The target was the molybdopterin synthase catalytic subunit from Gemmatimonadaceae.

Target sequence: MIRSAIVEREINITAIIDAVKSDDAGGLSVFIGTVRDASDGRGVAKLEYEAYRAMAERELAAIVNEAVGKFAVRSVVAEHRVGELTVGDVSVAIASAHAHRTGAIECTHFVIEEIKKRVPIWKREHFSDGTQEWVDPTARTEASAP

Starting minibinder sequence: MKFRAEGINVWYREDKATGERTLVAVNPRTREIVEVTLVGDVVRVKFPNVEEGSPAARRLLRVARKVLRRIDRRRR

The predicted pose of the binder on its target:
């Protein structure tokens, strides 16, 4: 199973795990990103995620296909949610199955790091003090501007 | 690849199979978007949520072109 999606619905973690499991894979790795109740010391009430869907879907698909070639995983599923999320909601879920644990773990790590670098997704945090800020999740690795 | 210039975020993607090159320029404050696609010598521009020819569209295109020049310098 090799699947990627940008979704507007809640992410079903159990379904994702079931989709990657196989009897010939002894290593299963899952990465889950959730909405925290604080960001940089400030209370967070909710988030909005937006994506440029066409490019986001293509880049996410390219990332998971690269991961299959790179780590020889049996399966990988990656979903990123967009829309309005509240504290505790799952924003991203990545699952991978491999014959061995190292391959599965390295695959999920690769996928989440490449998402952060390549996928046109951005978020707005709504702080519990009533303020809001658009956050670029890759701002710390920004390329030089002219 | 991701770039930032003049407060605009620009994502760049190249399709190795087709040679198609895509830039998506986004103003993070207004959420205005311009998509630029290059296939060979042909340039196509899409304006998903901003009026073509508006000051906002012109700014996004100017920044996208600036980023494209920077990318092209890296390729040589």
């Amino acid at each position: 199973m090799i699947r990627s999606a940008i979704v507007e619905r809640e992410i079903n973690i159990t379904a994702i795990i079931d989709a990657v499991k196989s009897d010939d894979a002894g290593g299963l790795s899952v990465f889950i990103g959730t909405v925290r109740d604080a960001s940089d010391g400030r209370g967070v009430a909710k988030l909005e995620y937006e994506a440029y869907r066409a490019m986001a879907e293509r880049e996410l698909a390219a990332i998971v296909n690269e991961a299959v070639g790179k780590f020889a995983v049996r399966s990988v599923v990656a979903e990123h949610r967009v829309g309005e999320l509240t504290v505790g909601d799952v924003s991203v879920a990545i699952a991978s199955a491999h014959a061995h644990r190292t391959g599965a773990i390295e695959c999920t790590h690769f996928v989440i790091e490449e998402i952060k670098k390549r996928v046109p997704i951005w978020k707005r945090e709504h702080f519990s003090d009533g303020t809001q800020e658009w956050v670029d999740p890759t701002a710390r690795t920004e390329a030089s501007a002219p | 690849m991701k770039f930032r210039a003049e407060g605009i975020n620009v994502w760049y993607r190249e399709d190795k199979a087709t040679g198609e090159r895509t830039l998506v320029a986004v103003n993070p404050r207004t959420r205005e978007i311009v998509e630029v696609t290059l296939v060979g010598d042909v340039v196509r521009v899409k304006f998903p949520n901003v009026e073509e020819g508006s000051p906002a569209a012109r700014r996004l295109l100017r920044v996208a072109r600036k980023v494209l020049r920077r990318i092209d310098r890296r390729r040589r």

All structures were predicted, and all outcomes came from comparing those predictions, not from measurements.

## Candidate 1

With p.Arg4Asp in the binder's first strand and p.Val24Arg in its third, computed binding fell sharply. Arg4 had rested against target Glu142, and Val24 against target Tyr52 and Met55. The model could not place the variant reliably. A long, charged side chain may have suited valine's hydrophobic site poorly, but either substitution could have been responsible. The starting design remained the incumbent, the best so far.

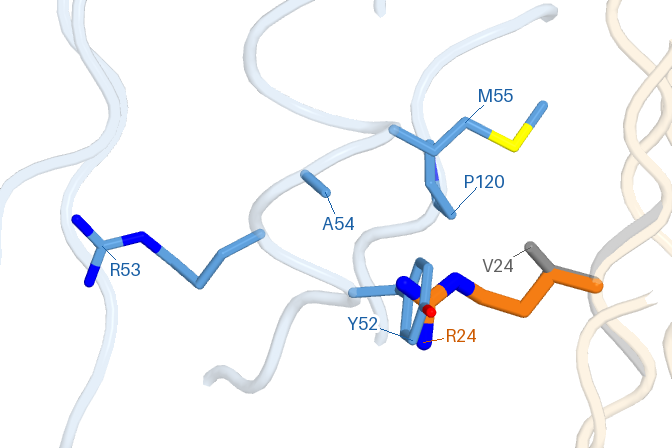
The p.Val24Arg variant laid onto the earlier pose, with the old side chain gray, the new one orange, and target Tyr52, Met55 and Pro120 among the blue residues. The close-ups each come from a single predicted structure, whose polar contacts are dashed; a bond that most other predictions lack is treated as absent in the text.

## Candidate 2

Pairing p.Met1Glu in the first strand with p.Lys66Ser in the helix made the design less likely to bind, by the model. Met1 had only grazed target Lys117, and Lys66 had no consistent partner on the target. Since the new pose was uncertain, the contacts did not explain the decline.

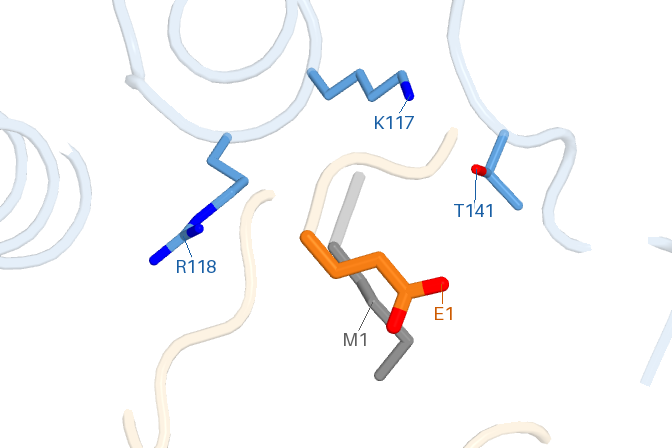
Binder p.Met1Glu near target Lys117, Arg118 and Thr141.

## Candidate 3

With p.Ala5Leu in the first strand and p.Pro28Val in the loop after the third, computed binding rose sharply. Position 5 made no stable contact either way. Pro28 had just brushed target Trp134, whereas Val28 lay against both target Trp122 and Trp134. Covering these broad aromatic rings with a branched hydrocarbon was a plausible source of the gain, although Leu5 might have helped indirectly. Both substitutions were carried forward.

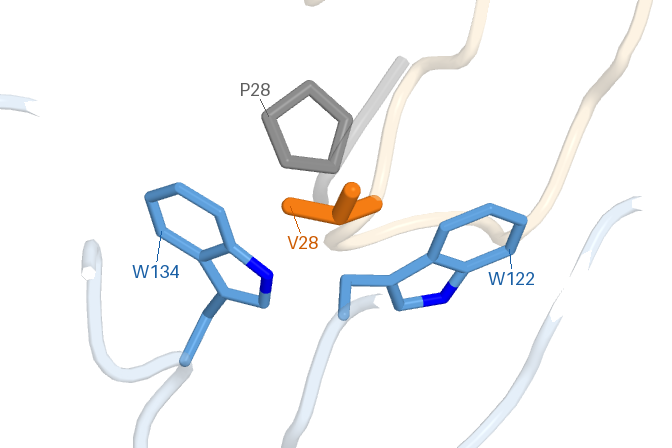
Binder p.Pro28Val beside target Trp122 and Trp134.

## Candidate 4

The substitutions p.Thr22Trp in the third strand and p.Val28Asp in the loop lowered computed binding. Trp22 reached target Ala54, Met55 and Arg58, where threonine had hardly met Met55, but binder Trp11 lost its own contact with that methionine. Asp28 stayed against both target tryptophans and added a backbone hydrogen bond to Trp134. The cost of stripping water from a carboxylate may have outweighed the added contacts.

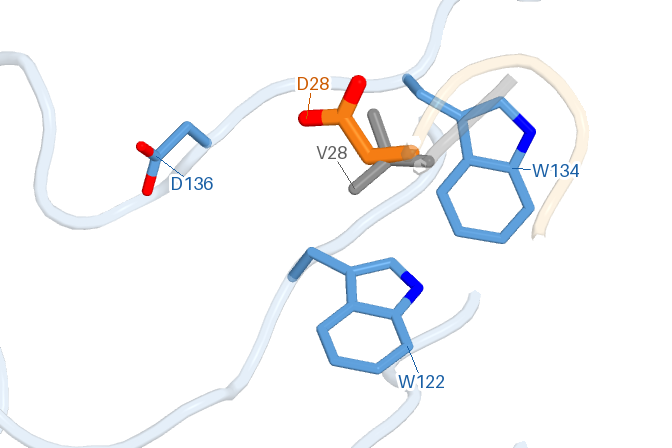
Binder p.Val28Asp with target Trp122, Trp134 and Asp136.

## Candidate 5

Carrying p.Arg4Tyr and p.Val28Ile, this candidate was more likely to bind, by the model. Arg4 had been only marginally in touch with target Asp136, and Tyr4 found no regular partner. In the loop, Ile28 kept both target tryptophans and also reached Val135. Its extra carbon may have filled the site better, though the two effects were not separated. This candidate became the incumbent.

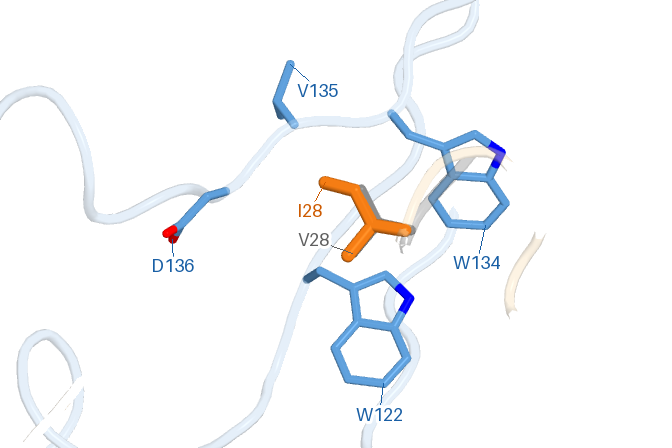
Binder p.Val28Ile among target Trp122, Trp134, Val135 and Asp136.

## Candidate 6

After p.Lys2Glu in the first strand and p.Val26Ile in the third, computed binding dropped steeply. Lys2 had formed a salt bridge with target Asp136, hydrogen-bonded to the Lys116 backbone and Thr138, and leaned on Lys117. Glu2 merely rested against Thr138. Ile26 met target Trp122 as valine had, so the likelier cause was replacing a positive hydrogen-bond donor with a negative acceptor.

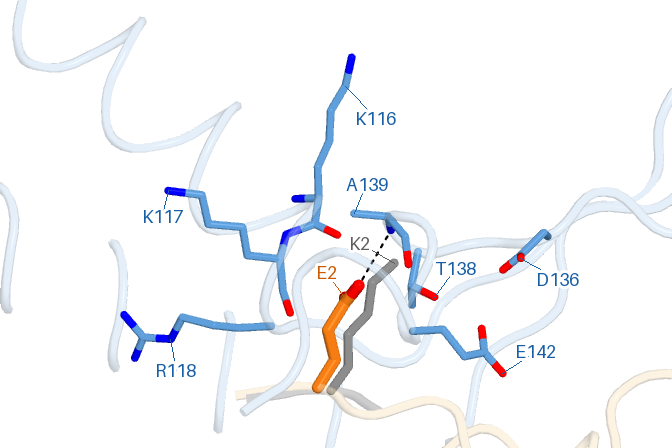
Binder p.Lys2Glu with target Lys116, Lys117, Asp136 and Thr138.

## Candidate 7

Combining p.Lys2His with p.Arg13Ser in the second strand sent computed binding down. His2 lay against target Pro137 and Thr138 without lysine's polar bonds. Arg13 had stretched along target helix residues Met55, Arg58 and Glu59, forming a salt bridge with the last. Ser13 reached only Glu59, to which it hydrogen-bonded. Both positions gave up reach and charge, which new contacts elsewhere apparently did not offset.

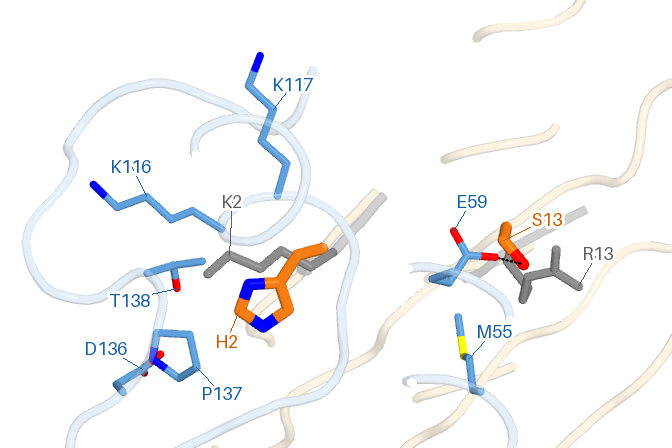
Binder p.Lys2His and p.Arg13Ser with target Met55, Glu59, Asp136, Pro137 and Thr138.

## Candidate 8

The pair p.Lys2Tyr and p.Ile33Phe left the design much less likely to bind, by the model. In the fourth strand, Phe33 touched target Tyr52 just as isoleucine had. Tyr2 settled on target Pro137 and Thr138, but lysine's salt bridge and hydrogen bonds were gone, as was the bond from binder Asn9 to target Asp136. Ring packing seemed a poor exchange for that polar network.

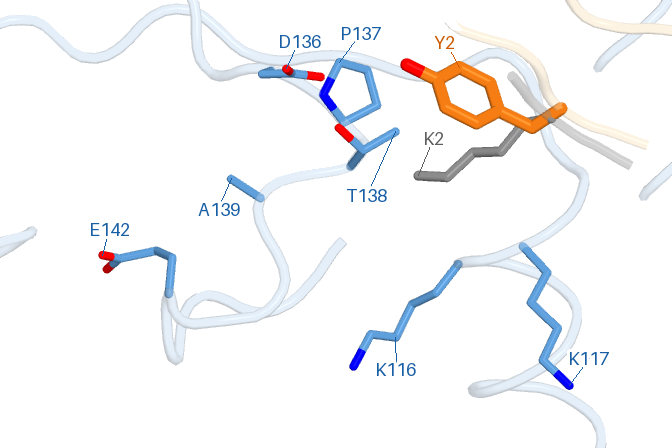
Binder p.Lys2Tyr near target Lys116, Asp136, Pro137 and Thr138.

## Candidate 9

Introducing p.Asn9Phe in the second strand and p.Ile28Thr in the loop greatly reduced computed binding. Phe9 traded the hydrogen bond to target Asp136 for contact with Trp122 and Pro137. The smaller, more polar Thr28 held target Trp134, adding a backbone hydrogen bond, but lost Trp122 and Val135. The binder also shifted, and its Arg13 left target Met55 and Arg58, suggesting that the disruption spread beyond the substituted sites.

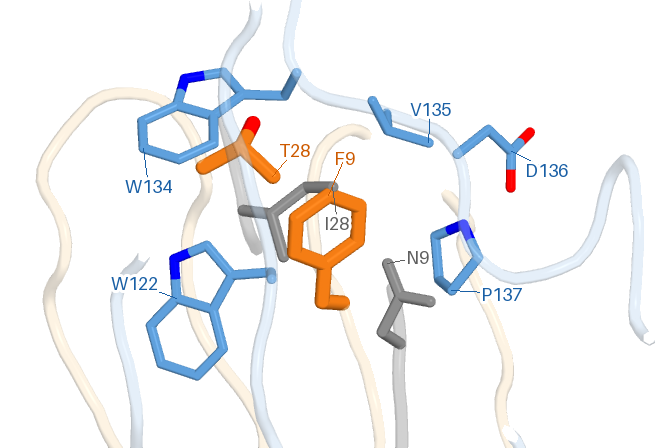
Binder p.Asn9Phe and p.Ile28Thr with target Trp122, Trp134, Val135, Asp136 and Pro137.

## Candidate 10

Two fourth-strand substitutions, p.Ile33Ala and p.Thr37Val, raised computed binding. The local contacts did not explain why: Ala33 largely withdrew from target Tyr52, and position 37 had no lasting contact before or after. Elsewhere, binder Arg29 gained target Trp134 and binder Pro48 gained target Tyr52, so a smaller side chain may have let neighbouring loops settle closer. Both substitutions entered the incumbent.

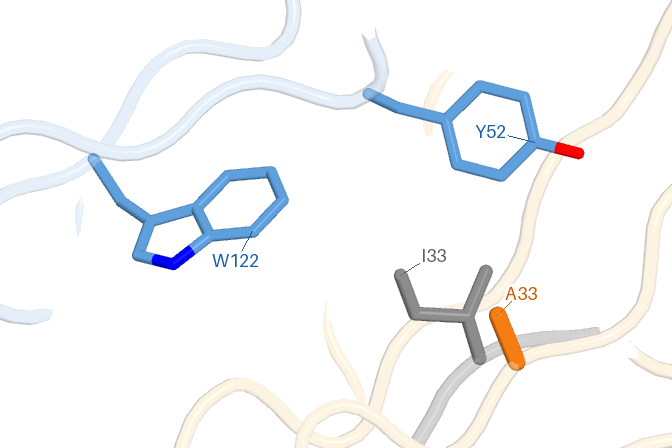
Binder p.Ile33Ala beside target Tyr52 and Trp122.

## Candidate 11

With p.Val26Leu and p.Ile28Val, computed binding was essentially unchanged. Leu26 still met target Trp122, and Val28 touched target Trp122 and Trp134, as Ile28 did in this incumbent. The patch apparently tolerated this exchange among aliphatic side chains, though opposing effects could have cancelled. Neither substitution was kept.

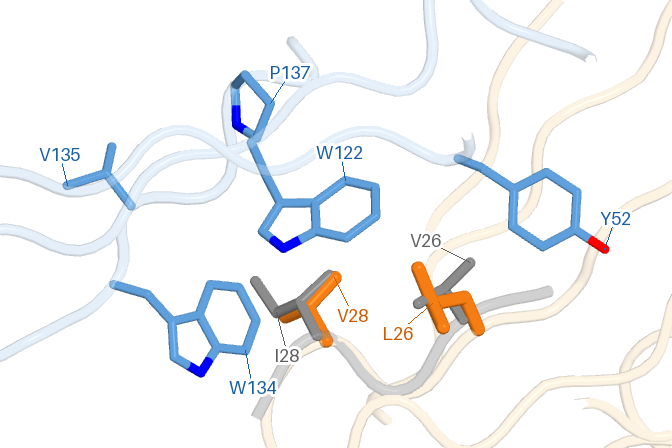
Binder p.Val26Leu and p.Ile28Val with target Tyr52, Trp122 and Trp134.

## Candidate 12

A candidate bearing p.Ile28Thr and, in the fourth strand, p.Arg31Gly was far less likely to bind, by the model. Thr28 lost target Trp122, while Gly31 gave up arginine's salt bridge to target Glu50. The pose moved, and binder Lys2 switched from the backbone of target Lys116 to that of Val119 and Ile121. Weakening a hydrophobic and an ionic anchor together may have let the binder slide.

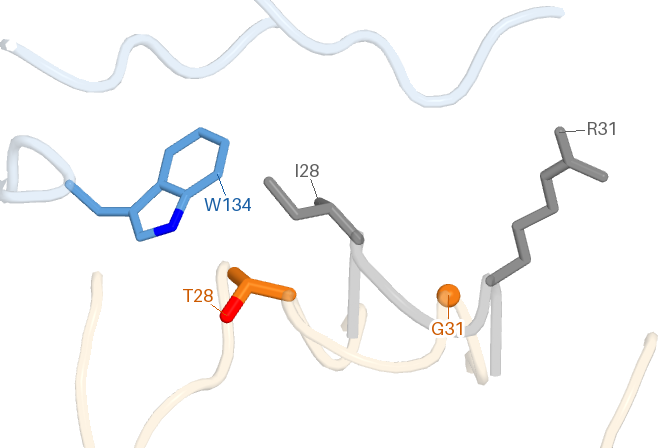
Binder p.Ile28Thr and p.Arg31Gly with target Trp134, the old binder laid onto the new pose.

## Candidate 13

Together, p.Tyr4His and p.Ile28Val brought computed binding down. In this incumbent Tyr4 lay against target Asp136 and Thr138, whereas His4 only skimmed Asp136 and Glu142. Val28 retained both target tryptophans, but the pose changed, and binder Lys2 exchanged target Lys116 and Lys117 for a salt bridge to Asp136. Because Val28 had been tolerated in candidate 11, the smaller ring at position 4 was the stronger suspect.

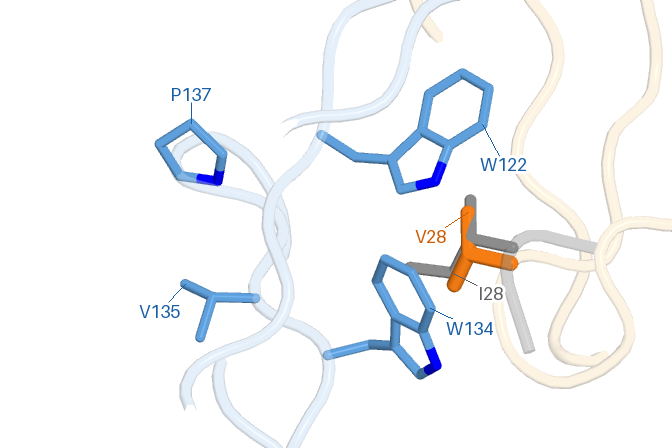
Binder p.Ile28Val among target Trp122, Trp134, Val135 and Pro137.

## Candidate 14

When the fourth strand received p.Arg31Ala and p.Glu35Gln, computed binding plunged. Arg31 had paired with target Glu50, despite the nearby positive charge of Arg124, and Glu35 had hydrogen-bonded to target Tyr52. No dependable pose emerged for the variant. Glutamine can still form hydrogen bonds, but alanine cannot form a salt bridge, which pointed tentatively to position 31.

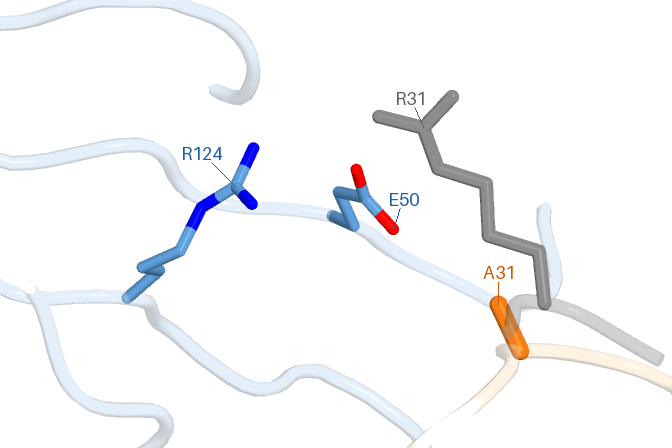
The p.Arg31Ala variant laid onto the earlier pose, with target Glu50 and Arg124.

## Candidate 15

The substitutions p.Lys2Arg and p.Arg13Phe made binding much less likely, by the model. Arg2 preserved this incumbent's hydrogen bonds to the backbone of target Lys116 and Pro137, but not its packing against Lys117 and Thr138. Phe13 contacted target Met55, Glu59 and Pro120, yet offered the glutamate no countercharge. That loss probably contributed, as may the broken bond between binder Asn9 and target Asp136.

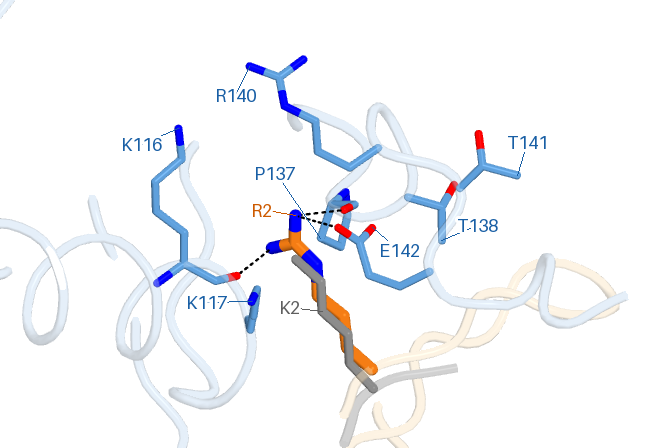
Binder p.Lys2Arg with target Lys116, Lys117, Pro137 and Thr138.

## Candidate 16

With p.Tyr4Arg and p.Ile28Thr, computed binding went down. Arg4 replaced tyrosine's packing with a salt bridge to target Asp136. Thr28 kept both target tryptophans and made a backbone hydrogen bond to Trp134, while binder Lys2 lost target Lys117. Polar bonds compete with water, so the new ones may have been worth less than the hydrophobic surface surrendered.

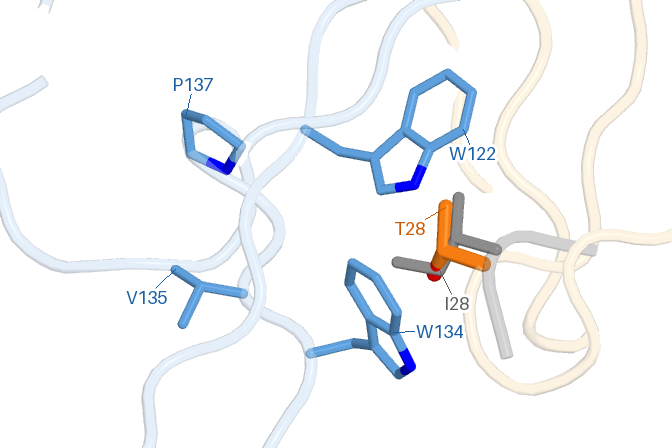
Binder p.Ile28Thr beside target Trp122, Trp134, Val135 and Pro137.

## Candidate 17

Two leucine substitutions, p.Lys2Leu and p.Ile28Leu, produced a large fall in computed binding. Leu2, whose side chain cannot donate hydrogen bonds, left lysine's site for target Trp122. Leu28 touched both target tryptophans and Glu50. In the shifted pose, binder Asn9 and Trp11 lost their hydrogen bonds to target Asp136 and the Val119 backbone, respectively. Lys2 may therefore have helped align the interface, though Leu28 could have shared the blame.

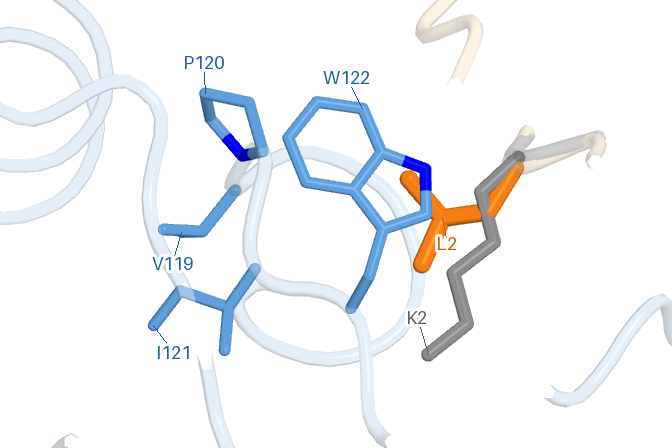
Binder p.Lys2Leu with target Val119, Pro120, Ile121 and Trp122, the old binder laid onto the new pose.

## Candidate 18

Given p.Tyr4Leu and p.Asn9His, the design was far less likely to bind, by the model. Tyr4 had covered target Asp136 and Thr138, and Asn9 had bonded to Asp136 while touching Pro137. Neither replacement engaged the target consistently, and binder Lys2 lost target Lys117. The binder's first two strands appeared to have loosened their hold around Asp136.

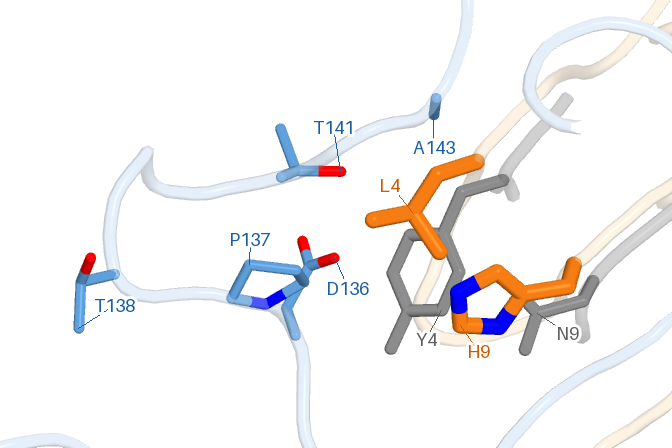
Binder p.Tyr4Leu and p.Asn9His near target Asp136, Pro137 and Thr138.

## What the predictions favored

Candidate 10 was the best overall, carrying p.Arg4Tyr, p.Ala5Leu, p.Pro28Ile, p.Ile33Ala and p.Thr37Val. By the model, it was far more likely to bind than the starting design, and its interface was predicted with confidence.

Final sequence: MKFYLEGINVWYREDKATGERTLVAVNIRTREAVEVVLVGDVVRVKFPNVEEGSPAARRLLRVARKVLRRIDRRRR

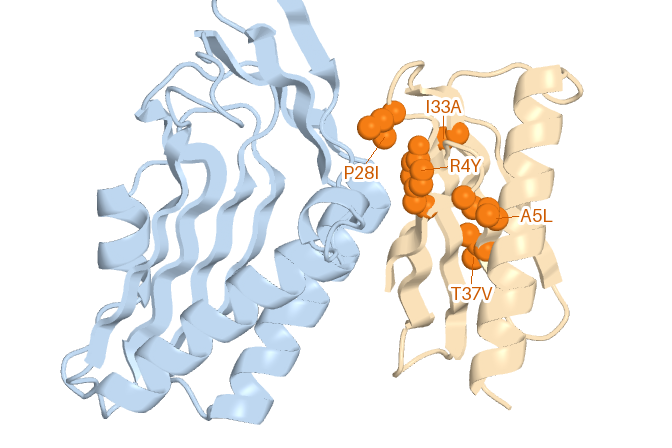
The whole final complex, with the target pale blue, the binder pale orange and side chains that differ from the start as orange spheres.

Because substitutions came in pairs, each position's preference remained an inference. The predictions favored a hydrophobic centre on the binder: Val24 against target Tyr52 and Met55, an aliphatic residue at 26 against target Trp122, and isoleucine or valine at 28 across target Trp122 and Trp134. Binder Trp11, never varied, spanned target Met55, Val119, Pro120, Trp122 and Pro137.

Around that centre, they favored specific polar partners on the binder: Lys2 donating hydrogen bonds to the target backbone, Asn9 bonding to target Asp136 with Tyr4 packed alongside, and Arg13 and Arg31 pairing with target Glu59 and Glu50, respectively. Near target Tyr52, binder Glu35 supplied a hydrogen bond and a small residue sufficed at 33.

The changes to avoid, by the model, were replacing binder Lys2 or Asn9, removing either arginine's salt bridge, and putting arginine at 24 or a polar side chain at 28, even where the replacement made new contacts of its own.